Target, the molybdopterin synthase sulfur carrier subunit from Alphaproteobacteria: MTKLLFFGRTRDAAGCGEMDCEIPAAIESVADLRAWIASRDPALGAVLAARDIRVAADQCICVNEGASIRGASEIAFMPPLSGG

Starting nanobody, numbered sequentially along the chain: EVQLVESGGGVVQPGGSLRLSCAASGFTFSDYWMHWVRQAPGKGPEWVSSIDDEGNMLLYADSVKGRFTISRDNSKNTLYLQMNSLRPEDTALYYCARTNSRSSSRPTDPSGYDYSSQGTLVTVSS

A model of the two together, with the target as the first chain:
């Protein structure tokens, strides 16, 4: 099981702050993960596809869409920091 | 005809456990996200937990996270809710529900369900 964490508007789209997932072995990269989520929940997937939503695997910011998420225990979806 | 029939409710002391079942018929169960919803006396419906069609995505309301476990067995067309560490505030009528879309919707608003069971009463009382 991998825990997905949702912050800001991604939390609003998910309806809660986290989701427990059994991610299929074929899902290797950040891009793969976004596509898989969209196939299971198109509304959430559309929000996660926004270009400003960043991903961190085990608290390490993924620098591009090809970054691996294999072996991560937690994967966070984060909008940019909003100014106050 | 779509039918959802739940069972497993009852009276239990705080800290106790119950397992709810929801038997589905009249539709392709394995194509749909399934949900548990509860309604406490004098309150509106409250979403509890959801599970995707294959059992790979599990969601829980903050109030039950870590205590409740949702699961499904698509070969038996059955949805389950394992409730542990029960508290008096968990007292409610519990029912299972399906959305009106296949595999894509997880409503945070109970009004988004197109079919629901009649409910089984869970009472947590010392």
């Amino acid at each position: 099981m991998t825990k997905l964490l949702f912050f800001g508007r991604t939390r609003d789209a998910a309806g809660c702050g986290e989701m427990d997932c059994e991610i299929p072995a074929a899902i290797e990269s950040v891009a793969d993960l976004r596509a898989w989520i969209a196939s299971r929940d198109p509304a959430l997937g559309a929000v996660l596809a926004a270009r400003d939503i960043r991903v961190a695997a085990d608290q390490c910011i993924c620098v591009n869409e090809g970054a691996s998420i294999r072996g991560a225990s937690e994967i966070a979806f984060m909008p940019p920091l909003s100014g106050g | 005809e779509v039918q959802l029939v739940e069972s497993g409710g009852g009276v239990v002391q705080p800290g106790g456990s119950l397992r709810l079942s929801c038997a589905a018929s009249g539709f392709t169960f394995s194509d749909y996200w399934m949900h548990w919803v509860r309604q406490a006396p004098g309150k509106g419906p409250e979403w509890v937990s959801s599970i995707d069609d294959e059992g790979n995505m599990l969601l829980y309301a903050d109030s039950v996270k870590g205590r409740f476990t949702i699961s499904r067995d698509n070969s038996k067309n059955t949805l389950y809710l394992q409730m542990n560490s029960l508290r008096p505030e968990d007292t409610a009528l519990y029912y299972c529900a399906r959305t009106n879309s296949r595999s894509s919707s997880r409503p945070t608003d109970p009004s988004g369900y197109d079919y629901s069971s009649q409910g089984t009463l869970v009472t947590v009382s010392s």

All structures and binding effects were computed rather than measured, and may be mistaken.

## Candidate 1

D52R+T108H made the modelled interface deteriorate sharply. In the parent, here the starting nanobody, D52 formed a salt bridge with target R40 and T108 lay against target G15. The candidate could not be placed reliably. Repulsion between arginines was a plausible cause, although neither edit was tested alone.

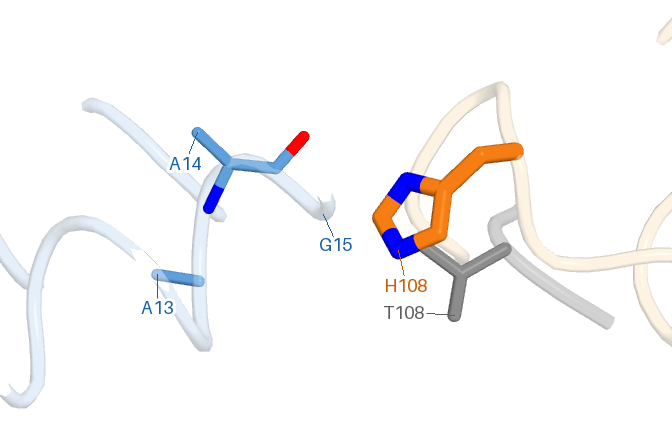
T108H overlaid on the parent's pose near target A13, A14 and G15, with the old side chain gray, the new one orange and target residues blue. Dashes in these pictures mark polar contacts in a single prediction; only those that persist from model to model count as bonds in the text.

## Candidate 2

With E54D+L58F+S104Y, predicted affinity was essentially unchanged. Binder position 54 exchanged packing against target R40 for a salt bridge, F58 added packing against target D20, and Y104 reached target P42 and A43. Binder W33 also settled against R40, while binder K65 lost its salt bridge to D20. The added contacts brought no net benefit, and the parent was kept.

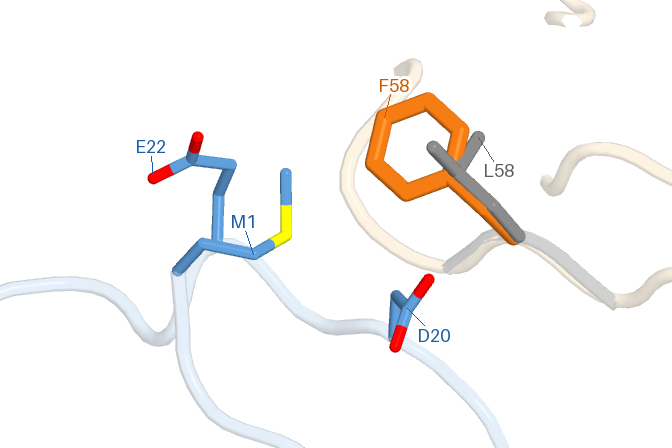
L58F beside target M1, D20 and E22.

## Candidate 3

D52Q left predicted affinity about level. Glutamine rested against target R40, but the salt bridges from binder positions 52 and 53 disappeared. This suggested that charge pairing there was dispensable, at least with a polar replacement that stayed in contact. The edit was not retained.

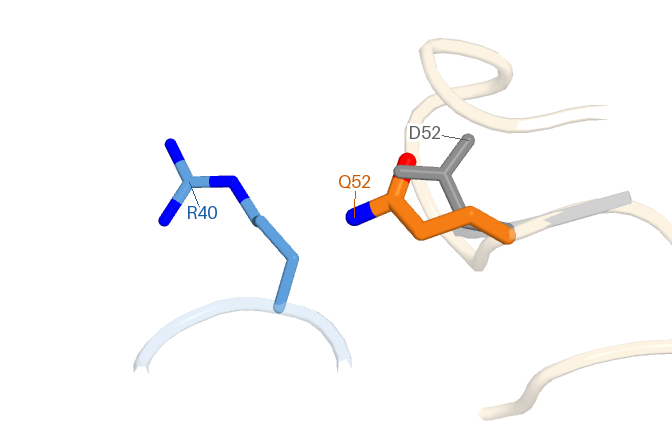
D52Q beside target R40.

## Candidate 4

After W33S+T108Q, the modelled interface deteriorated severely. The parent's W33 had hydrogen-bonded to the backbone of target R40, and its T108 had touched target G15. No dependable binding mode emerged. Serine was probably too short to replace the indole's hydrogen bond, but the longer side chain at 108 may also have contributed.

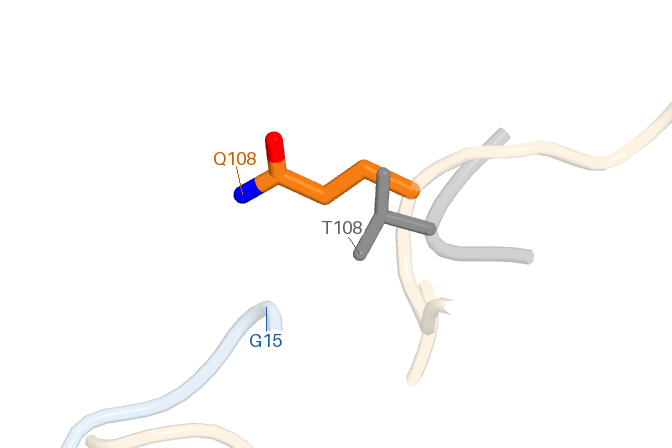
T108Q beside target G15.

## Candidate 5

W33Y+D53L caused a large decrease in predicted affinity. The edits removed the indole that bonded to the backbone of target R40 and a carboxylate that paired with its charge, and the binder's placement became uncertain. Keeping an aromatic ring at 33 was insufficient in this combination.

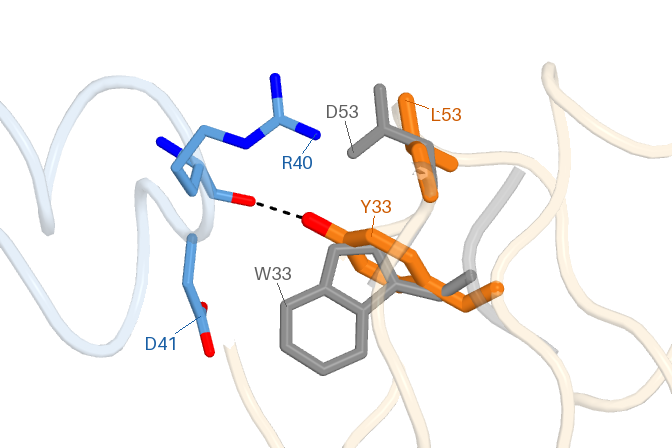
W33Y+D53L near target R40 and D41.

## Candidate 6

For D52L+L58T+S103K, predicted affinity decreased steeply. Binder D52 had paired with target R40, and L58 had packed against target M1 while bonding to the backbone of target D20. S103 had no stable partner. Without a trustworthy model of the new complex, the loss could not be traced to any one edit.

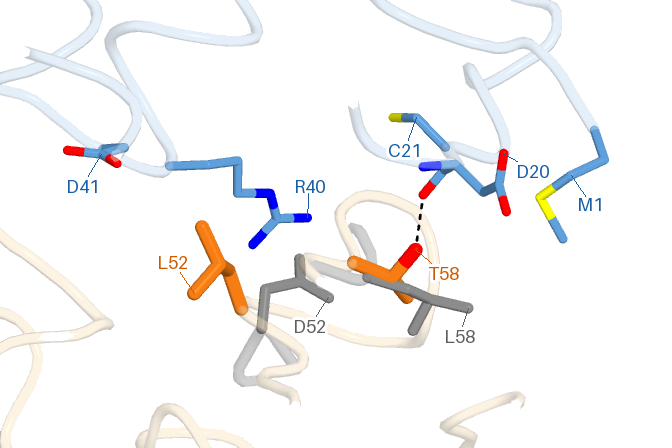
L58T and D52L near target M1, D20, C21, R40 and D41.

## Candidate 7

N56I+L58Y made no appreciable difference to predicted affinity. The backbone hydrogen bonds from binder 56 to target E22 and from binder 58 to target D20 survived, as main-chain bonds often do when side chains change. I56 lost contact with target W36, whereas Y58 added packing against D20 and binder M57 reached target C21. These changes may have offset each other, and the parent stayed.

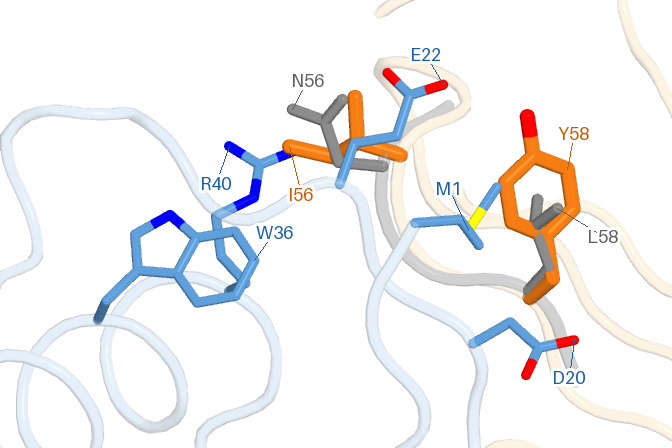
N56I+L58Y among target M1, D20, E22, W36 and R40.

## Candidate 8

N100G improved the modelled interface and was carried forward. Neither asparagine nor glycine made lasting contact with the target. Further along the loop, however, binder R106 and T108 gained hydrogen bonds to the backbones of target D12 and G15, respectively, while binder L58 lost contact with target M1. Glycine permits backbone angles unfavorable to other residues, so it may have let the loop settle better against the target.

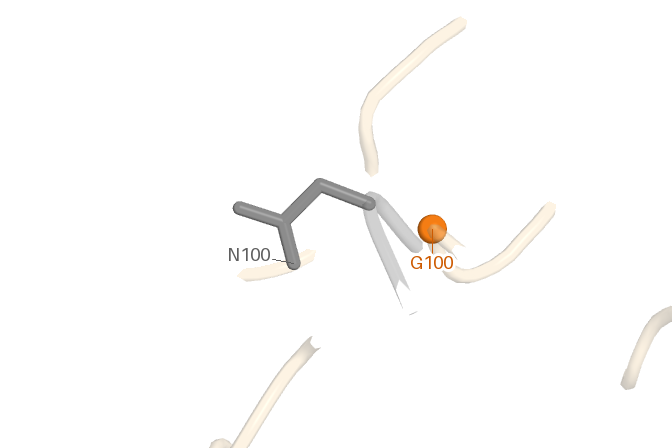
N100G, with no target residue close enough to be drawn.

## Candidate 9

With L58F+P110I, predicted affinity increased, and this candidate became the parent. L58 had offered only its backbone bond to target D20. F58 kept that bond and packed against target M1, D20 and E22, plausibly because a broad ring can cover methionine and the aliphatic parts of acidic side chains. Binder position 110 had no steady contact before or after. An indirect contribution from P110I remained possible, especially as the earlier combination containing L58F had been neutral.

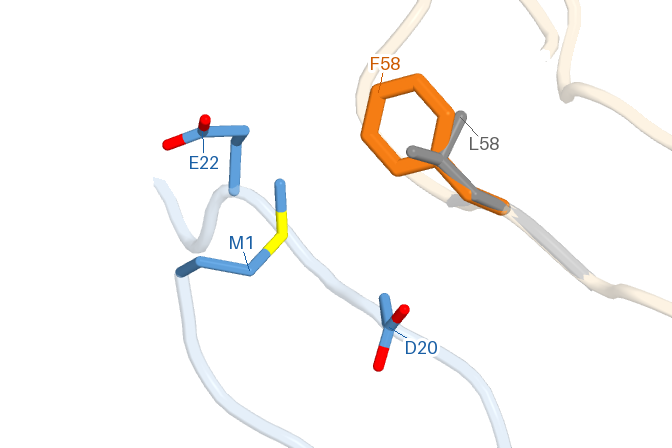
L58F with target M1, D20 and E22.

## Candidate 10

D52T+D53I+E54S greatly decreased predicted affinity. In the current parent, each of these acidic residues formed a salt bridge with target R40, and without them no reliable complex was obtained. Given the tolerance of D52Q, the cluster seemed able to spare some of its charge but perhaps not all. The β-branched replacements could also have disturbed the loop.

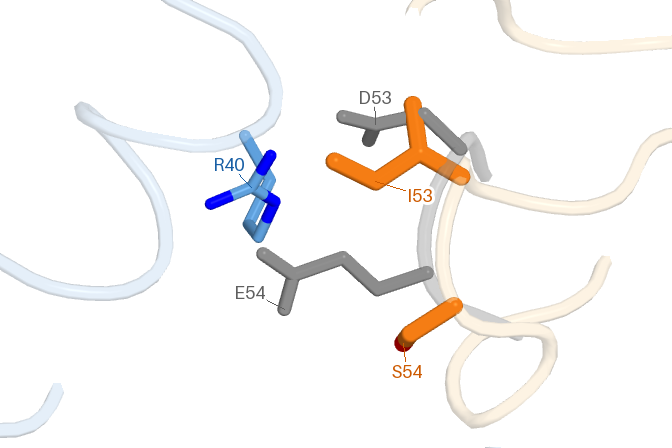
E54S and D53I overlaid on the parent's pose near target R40.

## Candidate 11

W33L+M57Y led to a marked deterioration of the modelled interface. Binder W33 had bonded to and packed against target R40, while M57 had nestled among target M19, W36, I37 and R40. The candidate's position was unresolved. Leucine cannot supply a side-chain hydrogen bond, and a rigid tyrosine may have fitted this largely hydrophobic patch less well than flexible methionine.

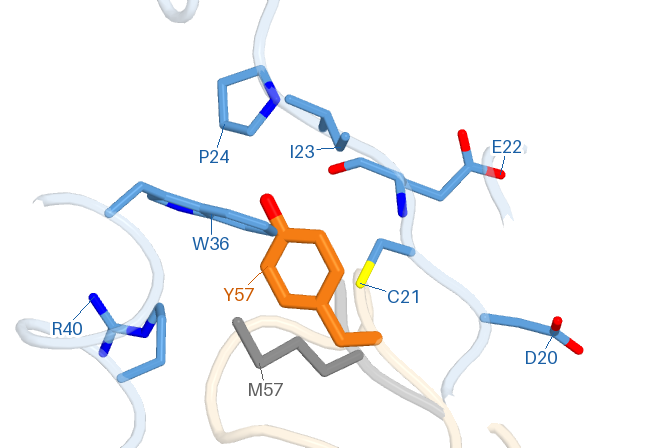
M57Y overlaid on the parent's pose near target residues including C21, W36 and R40.

## Candidate 12

Under F58L+R106Q, predicted affinity decreased substantially. The hydrogen bonds to the backbones of target D20 and D12 persisted. However, L58 did not reach target E22, and Q106 lacked the arginine's packing against target A13 and G15. Lost packing at either site, or both, was the likely explanation.

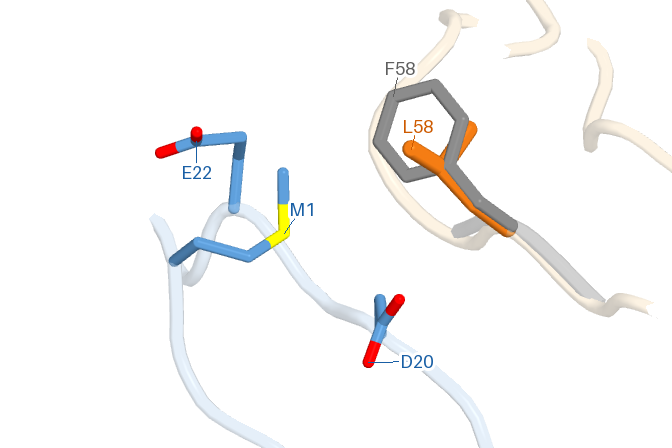
F58L beside target M1, D20 and E22.

## Candidate 13

D53S+F58S+S104H made the modelled interface deteriorate greatly. S53 replaced the salt bridge to target R40 with a hydrogen bond, and H104 lost a marginal contact with target A43. S58 kept its backbone bond but gave up all packing against target M1, D20 and E22. The result was consistent with an important role for the ring, without isolating it.

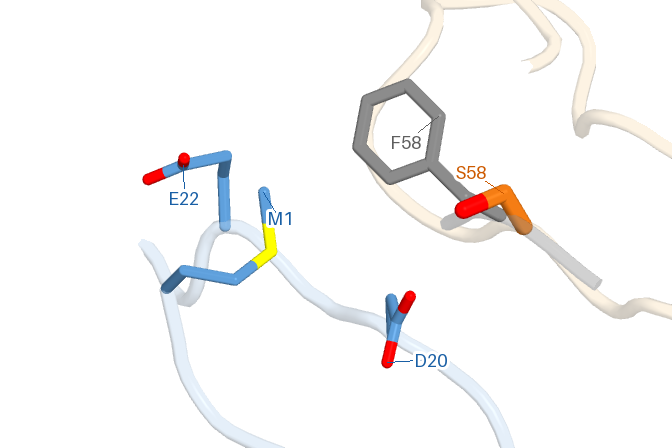
F58S beside target M1, D20 and E22.

## Candidate 14

L59F alone produced a large decrease in predicted affinity. Leucine had packed against target M19, whereas the phenylalanine variant found no convincing placement. Because both residues are hydrophobic, size or shape was the probable obstacle: the ring accommodated at binder position 58 apparently did not fit at 59.

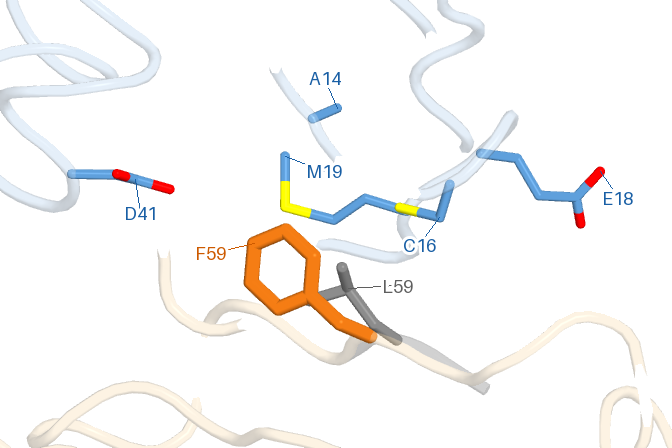
L59F among target A14, C16, E18, M19 and D41.

## Candidate 15

With D53S+R102G+R106P, the modelled interface improved, and all three edits entered the parent. The contacts did not explain the gain. S53 only grazed target R40 in place of a salt bridge, and position 102 still had no steady partner. P106 kept packing against target G15 but lost the arginine's contacts with target D12 and A13. Glycine and proline may have favored a suitable loop shape.

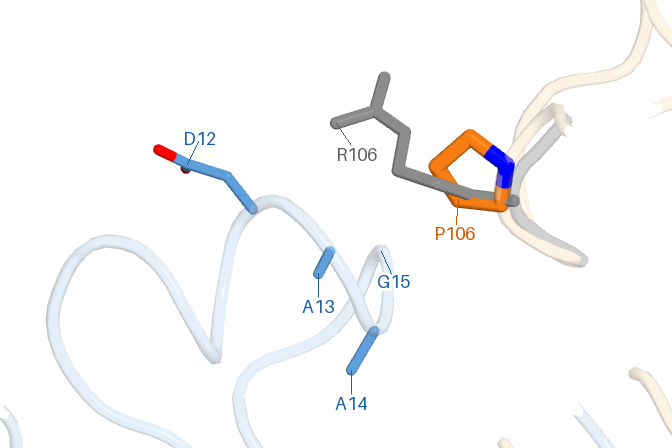
R106P near target D12, A13, A14 and G15.

## Candidate 16

N56D+F58L+P106E decreased predicted affinity by a wide margin. D56 added a salt bridge to target R40, and binder W47 gained contact with target C16. In exchange, L58 kept only its backbone bond, E106 lost contact with target G15, binder T108 lost its hydrogen bond to G15, and binder M57 no longer touched target C21. These losses apparently outweighed the new charge pair.

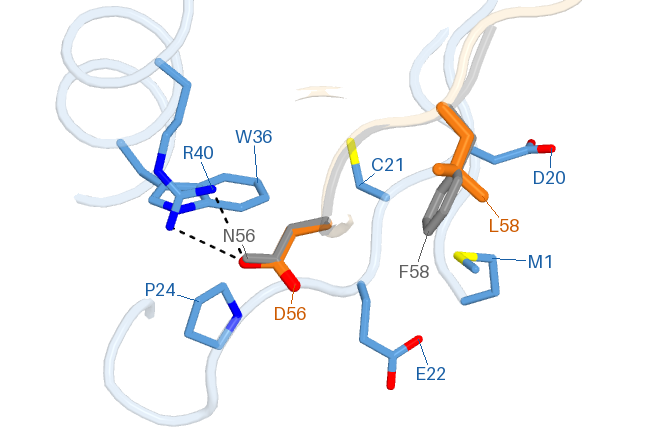
N56D and F58L near target residues including M1, D20, E22, W36 and R40.

## Final design

The best design was candidate 15, which carried D53S+L58F+N100G+R102G+R106P+P110I and had much higher predicted affinity than the starting nanobody.

Its sequence: EVQLVESGGGVVQPGGSLRLSCAASGFTFSDYWMHWVRQAPGKGPEWVSSIDSEGNMFLYADSVKGRFTISRDNSKNTLYLQMNSLRPEDTALYYCARTGSGSSSPPTDISGYDYSSQGTLVTVSS

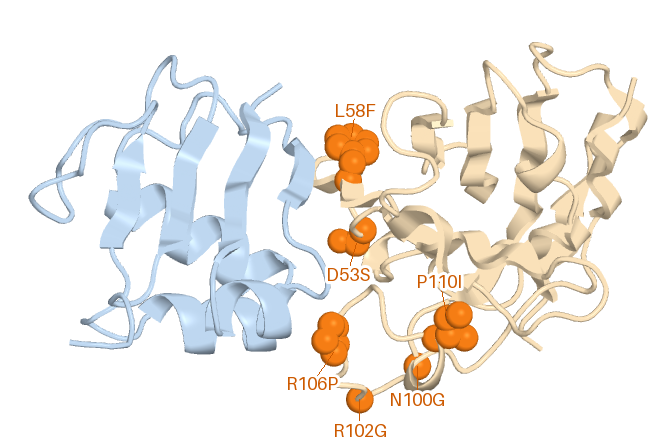
The final complex, with the target pale blue, the binder pale orange and side chains that differ from the start as orange spheres.

The predictions favored a binder whose residues 56 and 58 paired with the backbone of target E22 and D20, supported by well-fitted hydrophobic side chains. These were methionine at 57 against target M19, C21, W36, I37 and R40, an aromatic ring at 58 over target M1, D20 and E22, and leucine at 59 against target C16 and M19. Target R40 was held by binder W33 and by aspartate at 52, where glutamine was also tolerated, while binder K65 paired with target E18. In the binder's long loop, the models favored glycine at 100, with P106 and T108 lying against target G15.

The clearest change to avoid was phenylalanine at 59. The predictions also disfavored combinations that replaced W33, shrank residue 58 or stripped all acidic side chains from 52 to 54, although those effects were not isolated. Extra salt bridges to target R40 did not accompany any gain in predicted affinity when introduced by edits at 54 or 56, so preserving packing and loop shape appeared the better priority.